# Editing a minibinder against a type I restriction-modification specificity protein

The target is a bacterial type I restriction modification DNA specificity domain-containing protein.

Target sequence: MGLTKYKLGELIEQSDIRNSANELSVNDVRGISTGKEFIETKANMDGVSTLSYKIVHEDEFAYVADTSRRGEKIALAYNSTTDRILISSIYTVFYVKRKDLILSEYLFMYFKRPEFDRFSRFNSWGSARETFDWDEFCDIEIKLPPLEVQQKYVDVYDAMLSNHQSYECGLENLKLVCDAYIEDLRREIPIEAIGPYIKSVEIKNENEKYGVDRIKGISNKKEFIETKANTSDLSTKKYNIVPEYCFAFNPNTARMGDQFCIALNKKMDDILVSAIYPVFCVSNVNKLIPEYLMMFFGRDQFDRYVRFNSWGSARETFNYSDIENVEIPIPSIDIQESIISIFNCYIERKEINEKLKEQIKNMCPILIKGSIEEGRTTKG

Starting binder: MKTKEELEKMSFKELQEYFIETAKKYGKKKLGKKFQIILDVLKEKDKKALKSNNPETIFEKISS

In silico complex, binder last:
């Protein structure tokens, strides 16, 4: 037996406090996302009175009962700040009334579980109005461990969030540093066409040294990707070999969308690309580092340059000769290496941040389950 | 630039800020081995961060 079940309605209470005194303004209005966050409002607030809007105080929650447009996830958020938030009167605002039984942050972790979203969706589909109203919300049953156990698991979760936030903040700052360096170099150092520093690589897989497992496409994310084409009956003789530290690109811009498909082979293994994809490399690595050059090909400014030079002319191609005309600042190798090491740090930390996001997304079910198990075995 | 020992004593947030400020101030010039030391210490703290968020590690810590 171990733990007492509570109905959520025993633990929480609605709040219906309005901005009738006009103490808050349109700038305080927020929406709620299915990501469980308050977000900037999507509505045009020009000329809208906020007098009837509900106030979400510190330590309060809000959710929308209407599930007909939300898909898989319920829109619910928690105000952990000291700032007051305005929200449309169609939302339900509530707070924990039994703070002696449950921490608000623990309850929010409960709501962040995929199981909760599935429950709310199932119960709204069974209703005639497709709503998850307050009476249904209050009928949810929850087992609670002691507050000290709840706090222990909240502390673990908060540490994970803090770690992720630190990465996200630092990641944006690193990107700004990299972009600032490029802009400073463009002002301080004359730009040069890259043609004298690169050479065409025209190597076919004529002896079929490499099979279909080496065939890659090139994505608009500037990466080599697994091919989508059926390769079961292909001869690989006609394919271009892309050696280590060579670039390959799709010269056809008519179908590229907003982003030019170019990639650098940083792997140790040779790969194969379509015969129509030009391949090139840096001819003098003592003057230009391939990864420094790739950094420029990865920028939005380069994509805009390609588009302008493709769409602003009769041509819908961007050929090797066009690549040769691209102009970049080429500082000393030492400076290129410094910029690359910072950029590589940005890339590595971006990958770490994505892993942390995924860990946090999956952790609430684990932590809630663990807290309940610990509560069953705790005698104090 | 700070020594390796000084960098290791910094919090993750402090070290991240120091790294960014060092890159911002000196990144247009040769940064050399002292900058690599900053990166190495930062990578060690990254390994600890990923390890502490590992579900197996969290479960063992909580269960103790």
């Amino acid at each position: 037996m171990g733990l007492t079940k509570y109905k959520l309605g025993e633990l929480i209470e609605q709040s219906d406090i309005r901005n009738s005194a006009n103490e808050l303004s349109v700038n305080d209005v927020r929406g709620i996302s299915t990501g469980k966050e308050f977000i900037e409002t999507k509505a045009n607030m020009d000329g809208v009175s906020t007098l009837s809007y509900k106030i979400v105080h510190e330590d309060e929650f809000a959710y929308v009962a209407d599930t007909s447009r939300r898909g898989e996830k319920i829109a619910l958020a928690y105000n952990s700040t000291t700032d007051r938030i305005l929200i449309s009167s169609i939302y339900t605002v509530f707070y924990v009334k039994r703070k002696d039984l449950i921490l608000s942050e623990y309850l929010f972790m409960y709501f962040k579980r995929p199981e909760f979203d599935r429950f709310s969706r199932f119960n709204s589909w069974g209703s005639a109005r497709e709503t998850f109203d307050w009476d249904e919300f209050c009928d949810i049953e929850i087992k609670l461990p002691p507050l000290e156990v709840q706090q222990k698991y909240v502390d673990v979760y908060d540490a994970m969030l803090s770690n992720h936030q630190s990465y996200e903040c630092g990641l944006e700052n690193l990107k700004l540093v990299c972009d600032a360096y490029i802009e400073d170099l463009r002002r301080e150092i004359p730009i040069e066409a890259i043609g004298p520093y690169i050479k065409s690589v025209e190597i076919k897989n004529e002896n079929e040294k490499y099979g279909v497992d080496r065939i890659k496409g090139i994505s608009n994310k500037k990466e080599f990707i697994e091919t989508k084409a059926n390769t079961s009956d292909l001869s690989t003789k006609k394919y271009n070999i892309v050696p280590e530290y060579c670039f390959a690109f799709n010269p056809n811009t008519a179908r590229m969308g907003d982003q030019f498909c170019i990639a650098l082979n940083k792997k140790m293994d040779d790969i194969l690309v379509s015969a129509i994809y030009p391949v090139f490399c840096v001819s003098n690595v003592n003057k230009l580092i391939p990864e420094y050059l790739m950094m420029f090909f990865g920028r939005d400014q380069f994509d805009r340059y390609v588009r302008f030079n493709s769409w602003g002319s009769a041509r819908e191609t961007f050929n090797y000769s066009d690549i040769e005309n691209v102009e970049i600042p080429i500082p000393s190798i030492d400076i290129q290496e410094s910029i690359i090491s910072i950029f590589n740090c940005y890339i590595e930390r971006k990958e770490i941040n994505e892993k942390l996001k995924e860990q946090i997304k999956n952790m609430c079910p684990i932590l809630i389950k663990g807290s309940i198990e610990e509560g069953r075995t705790t005698k104090g | 630039m700070k020594t390796k020992e000084e960098l290791e004593k910094m919090s993750f947030k402090e070290l991240q800020e120091y790294f960014i400020e060092t890159a911002k101030k000196y990144g247009k010039k040769k940064l050399g081995k002292k900058f690599q030391i900053i990166l190495d210490v930062l990578k060690e703290k990254d390994k600890k961060a990923l390890k502490s968020n590992n579900p197996e590690t969290i479960f063992e810590k909580i269960s103790s």

All structures and binding effects described here came from a prediction model, not from experiments.

## Helices 2 to 4 of the binder

Candidate 1 carried Leu50Trp. In the starting design, the first reference, this helix 3 leucine lay against target Ile352, Lys355 and Leu356. The candidate underperformed in silico. The model could not place it with confidence, so its contacts were unknown, but the large indole ring may have crowded a site suited to leucine.

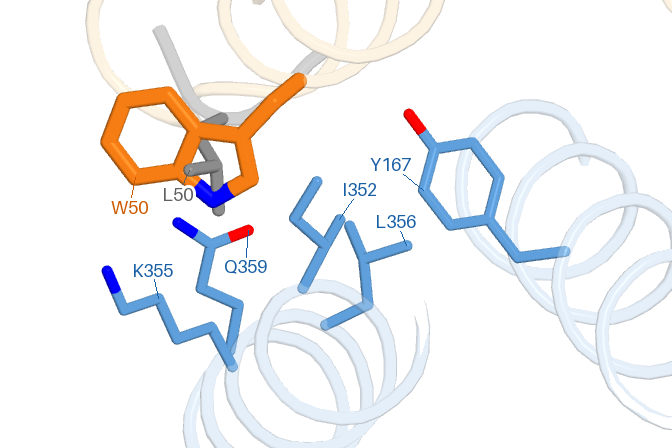
Leu50Trp near target Ile352, Lys355 and Leu356, with the old side chain gray, the new one orange and target residues blue. Only one of the repeated predictions is pictured each time, with dashes for its possible hydrogen bonds; only those that persist from model to model count as bonds in the text.

Candidate 2 combined Ala23Ile/Leu39Tyr/Leu50Tyr/Pro55Tyr. Ala23 had touched target Ile342 and hydrogen-bonded through its backbone to Tyr181. Leu39 had rested on target Cys345, Leu50 on the patch around Leu356, and Pro55 on Met363 and Ile366. By the model, this binder was less likely to bind, and no reliable arrangement emerged. The added bulk may have been too much, though no single edit could be blamed.

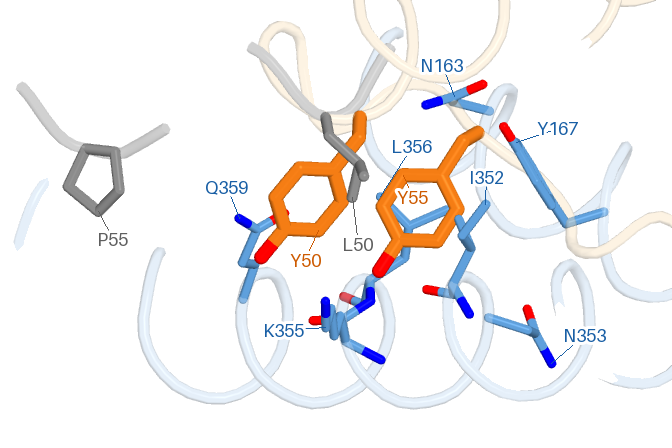
Leu50Tyr and Pro55Tyr overlaid on the earlier design's pose, with target residues including Ile352, Lys355 and Leu356.

Candidate 3 made the edit Thr22Gly in helix 2, where the threonine had no lasting contact with the target. It was predicted to be damaging and left the binder's placement uncertain. Glycine favors helices poorly, so it may have loosened the helix that presents Phe19, Ile20 and Ala23 to the target.

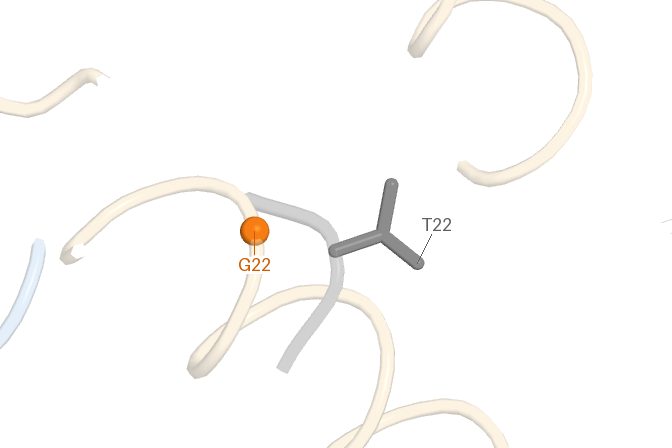
Thr22Gly, with no target residue near enough to be drawn.

Candidate 4 introduced Asp46Met in helix 3. The aspartate had formed a salt bridge with target Arg349, hydrogen-bonded to Tyr167, and pressed against Tyr167 and Ile352. This candidate underperformed the reference in silico, without a trustworthy docked structure. Methionine has no carboxylate, so the arginine and the tyrosine hydroxyl probably lost their partner.

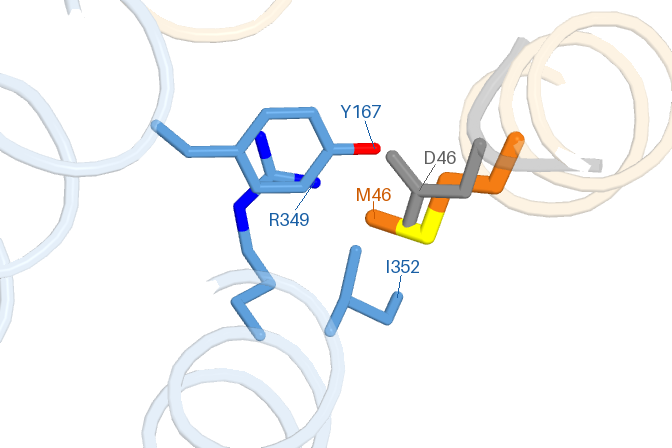
Asp46Met overlaid on the earlier design's pose, beside target Tyr167, Arg349 and Ile352.

Candidate 5 reversed a charge in helix 2 with Lys13Asp, at a lysine that had no consistent target contact. The model rated it far more likely to bind, and it became the reference. Asp13 hydrogen-bonded to target Ser166, suggesting that a short acceptor suited this edge of the interface. Binder Leu31 also gained contact with target Ile342, and binder Ile58 with Val156, while the Gly27 backbone bond to target Tyr181 and the Lys43 salt bridge to target Glu348 disappeared. The benefit may therefore have extended beyond the new bond.

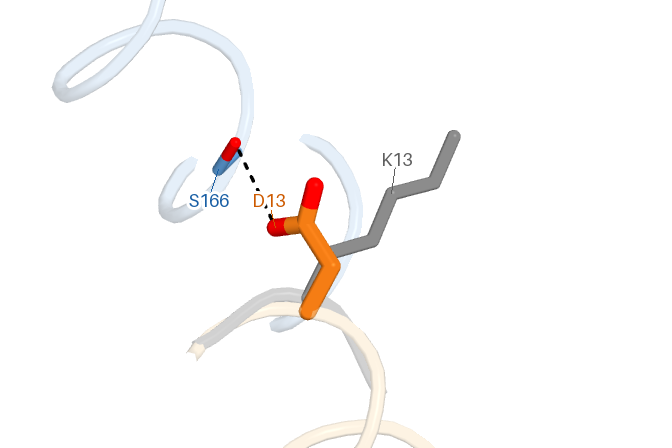
Lys13Asp beside target Ser166.

## The binder's loop and hydrophobic contacts

Candidate 6 paired Lys29Tyr/Ile58Ala. Lys29, in the loop between helices 2 and 3, had bonded through its backbone to target Ser338, and Ile58, in helix 4, had leaned on target Val156 and Met160. The pair was predicted to be damaging. Tyr29 kept the backbone bond, but Ala58 only grazed Val156. Lost hydrophobic contact was a plausible cause, although the edits were not separated.

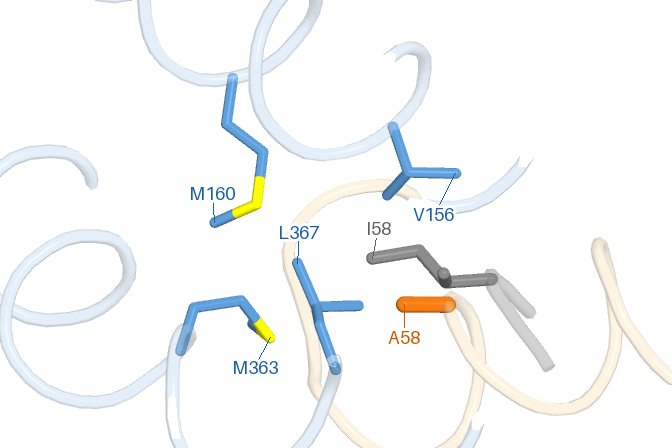
Ile58Ala among target Val156, Met160, Met363 and Leu367.

Candidate 7 carried Ile20Asp/Asn53Phe. Ile20 had covered target Gly170, Asn173 and Leu174, while Asn53, at the end of helix 3, had met target Met160 and Leu356. In silico it underperformed by a wide margin, and the model found no dependable way to dock it. Burying a charge against Leu174 would be costly, and a rigid ring might fit poorly at position 53. Either could have been responsible.

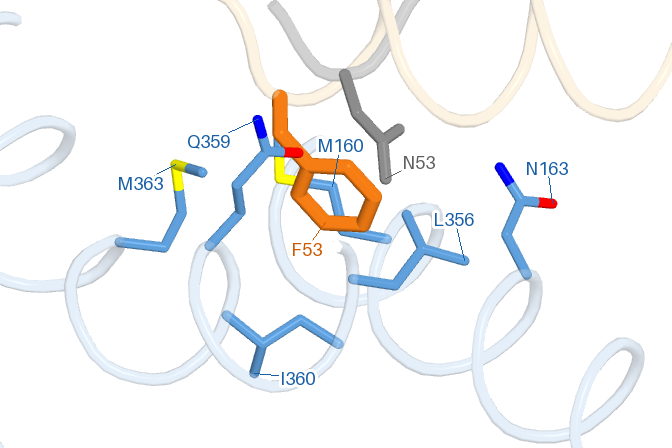
Asn53Phe with target residues including Met160, Leu356, Gln359 and Ile360.

Candidate 8 joined Lys28Asn/Pro55Ala. Lys28 had lain along target Tyr181 and Asp184, forming salt bridges with Asp184 and Glu188, and Pro55 had sat on target Met363. The model judged it much less likely to bind. Asn28 touched only target Leu185, and Ala55 just brushed Met363 and Ile366. Removing a positive charge from an acidic patch probably hurt, but the thinner contact at position 55 may have contributed.

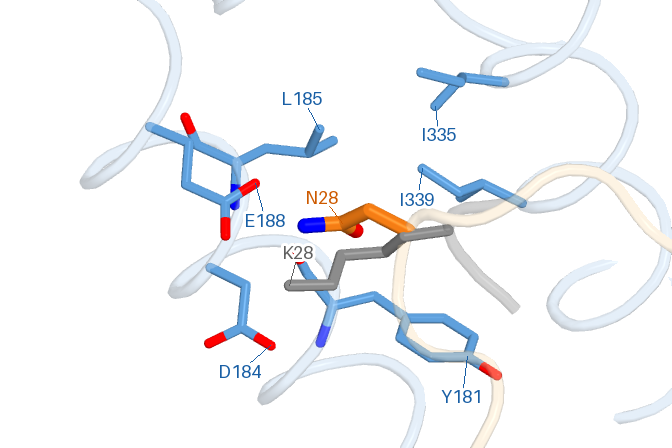
Lys28Asn near target Tyr181, Asp184, Leu185 and Glu188.

## Position 23 and the far end of the binder

Candidate 9 tested Ala23Ile alone, replacing the alanine that touched target Ile342 and bonded through its backbone to Tyr181. The edit was predicted to be strongly damaging. Ile23 reached both Val177 and Ile342 on the target, but the backbone bond was gone, and binder Gln16 and Ile20 lost contact with target Gly170. The larger side chain may have nudged helix 2, although contacts gained elsewhere left the size of the drop unexplained.

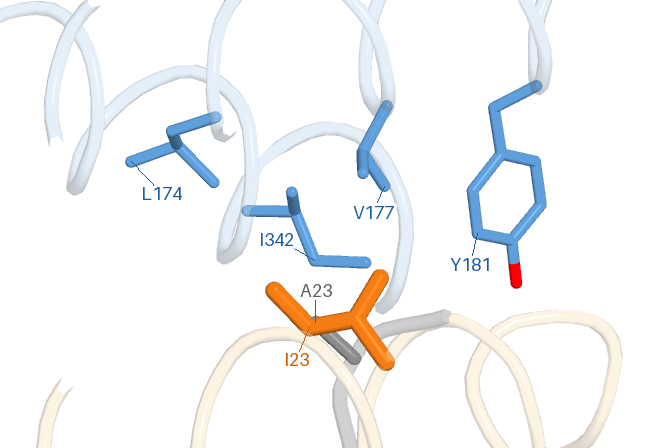
Ala23Ile among target Leu174, Val177, Tyr181 and Ile342.

Candidate 10 combined Ala23Ile/Ile58Val, altering the same alanine and the isoleucine that lay on target Val156 and Met160. It outperformed the reference in silico and replaced it, carrying both edits forward. Ile23 again met target Val177 and Ile342, while Val58 only skimmed Val156, Met363 and Leu367. Binder Gly27 gained backbone bonds to target Tyr181 and Ser338, and binder Phe35 reached Cys345.

Ile58Val was the only difference from candidate 9, so it accounted for the turnaround when Ile23 was present. Slightly less bulk in helix 4 may have let the binder settle around the larger residue, but the contacts did not establish this.

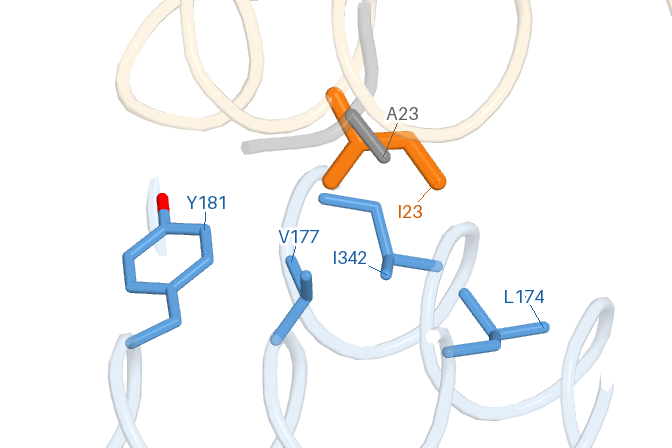
Ala23Ile, here in the Ile58Val background, with target Leu174, Val177, Tyr181 and Ile342.

## Helix 3 and its neighbors

Candidate 11 introduced Leu39Met/Asn53Met. Leu39 had rested on target Cys345, and Asn53 had touched target Met160 and Gln359, hydrogen-bonding to the latter. By the model, binding became far less likely. Met53 gave up that bond and lay against Met160, Leu356 and Ile360, whereas Met39 made only glancing contact with target Ser341 and Cys345. Binder Phe35 also lost Cys345, so looser packing around this cysteine may have been the cost.

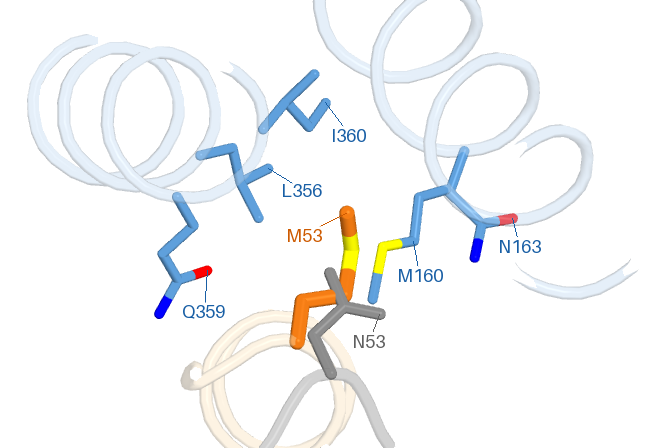
Asn53Met near target Met160, Leu356, Gln359 and Ile360.

Candidate 12 carried Phe12Leu/Ala49Leu/Asn53Met/Phe59Met. Phe12 had touched target Ser166 and Tyr167, Ala49 had touched Tyr167, and Asn53 had met Met160 and Gln359. Phe59 had lain on target Tyr153, Ile366 and Gly370. The set was predicted to be advantageous and became the reference.

Leu49 spanned target Asn163, Tyr167 and Leu356, and Met53 again contacted Met160, Leu356 and Ile360. Leu12 kept only Tyr167, and Met59 only Ile366. Binder Gln16 regained a hydrogen bond to target Arg349 that had been lost in candidate 10, while the bonds from Asp13 and Gln16 to Ser166 disappeared. Leu49 and Met53 plausibly formed a better hydrophobic surface together, though no edit could be credited alone. Met53 was at least compatible with a predicted gain, which cast more suspicion on Leu39Met in candidate 11.

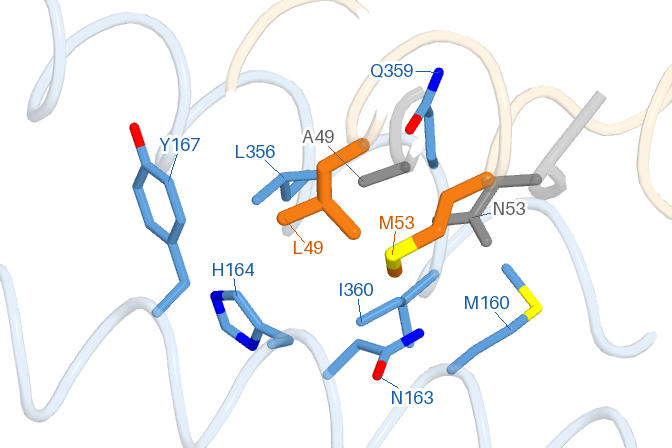
Asn53Met and Ala49Leu with target residues including Met160, Asn163, Tyr167, Leu356 and Ile360.

Candidate 13 combined Asp13Glu/Gln16Ala/Lys28Ser/Leu39Phe. In the reference, Asp13 lightly touched target Ser166, Gln16 bonded to Arg349, Lys28 paired with Asp184 and Glu188, and Leu39 sat on Cys345. The candidate underperformed badly in silico. The binder shifted, with Glu13 grazing target Asn173 and Ala16 resting on it. Ser28 touched target Tyr181 and hydrogen-bonded to Asp184 but could form no salt bridge. Phe39 spread over target Ser341, Ile342 and Cys345, while binder Phe19 left Leu174 and Cys345 for Val177 and Ile342. Lost polar anchors and extra bulk could each have displaced the binder.

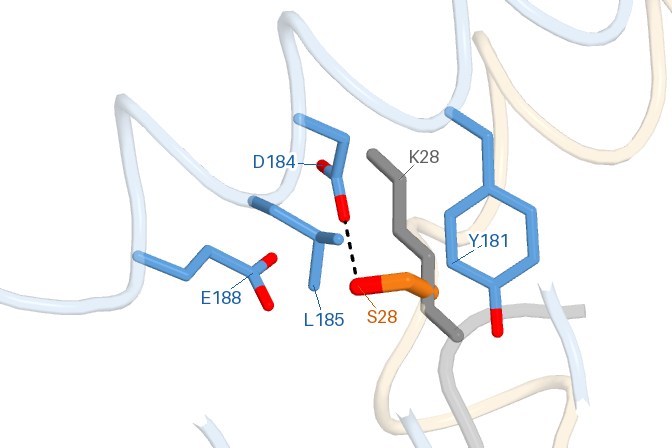
Lys28Ser near target Tyr181, Asp184, Leu185 and Glu188.

## What this target wants from a binder

Candidate 12 was the best design overall, with a confidently modelled interface, and was predicted to be far more likely to bind than the start. It carried Phe12Leu/Lys13Asp/Ala23Ile/Ala49Leu/Asn53Met/Ile58Val/Phe59Met.

Final binder: MKTKEELEKMSLDELQEYFIETIKKYGKKKLGKKFQIILDVLKEKDKKLLKSMNPETVMEKISS

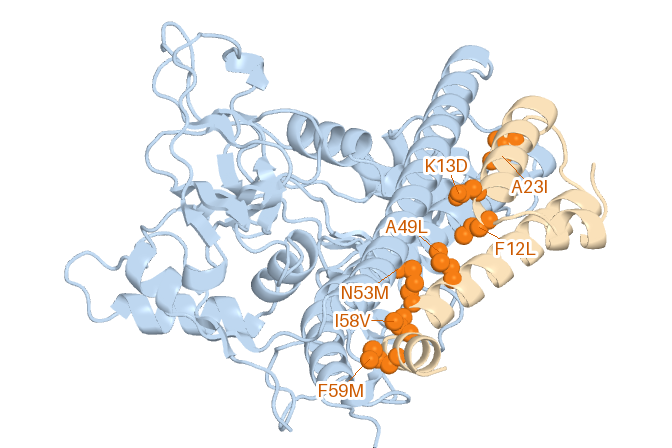
The whole final complex, with the target pale blue, the binder pale orange and side chains that differ from the start as orange spheres.

The predictions favored a long hydrophobic face against the target's helices. Binder Phe19, Ile20, Ile23, Leu31, Phe35 and Leu39 covered target Leu174, Val177, Ile342 and Cys345. Further along, binder Leu49, Leu50, Met53, Pro55, Val58 and Met59 covered target Tyr167, Met160, Leu356, Ile360, Met363 and Ile366, mostly with medium-sized aliphatic side chains. Ile23 was favored only together with Val58.

The predictions also favored specific polar partners: an acid at binder position 46 for target Arg349 and Tyr167, Gln16 beside that arginine, and a long positive side chain at 28 for target Asp184 and Glu188. The loop backbone bonded to target Tyr181 and Ser338. Aspartate was strongly preferred to lysine at 13, although its bond to Ser166 did not persist.

The clearest edits to avoid, by the model, were tryptophan at 50, glycine at 22, methionine at 46 and isoleucine at 23 while Ile58 remained. A charge at 20, aromatic rings at 53 or 55, alanine at 16, 55 or 58, and replacements of Lys28 or Leu39 were also disfavored, but only in combinations, so their individual effects remained uncertain.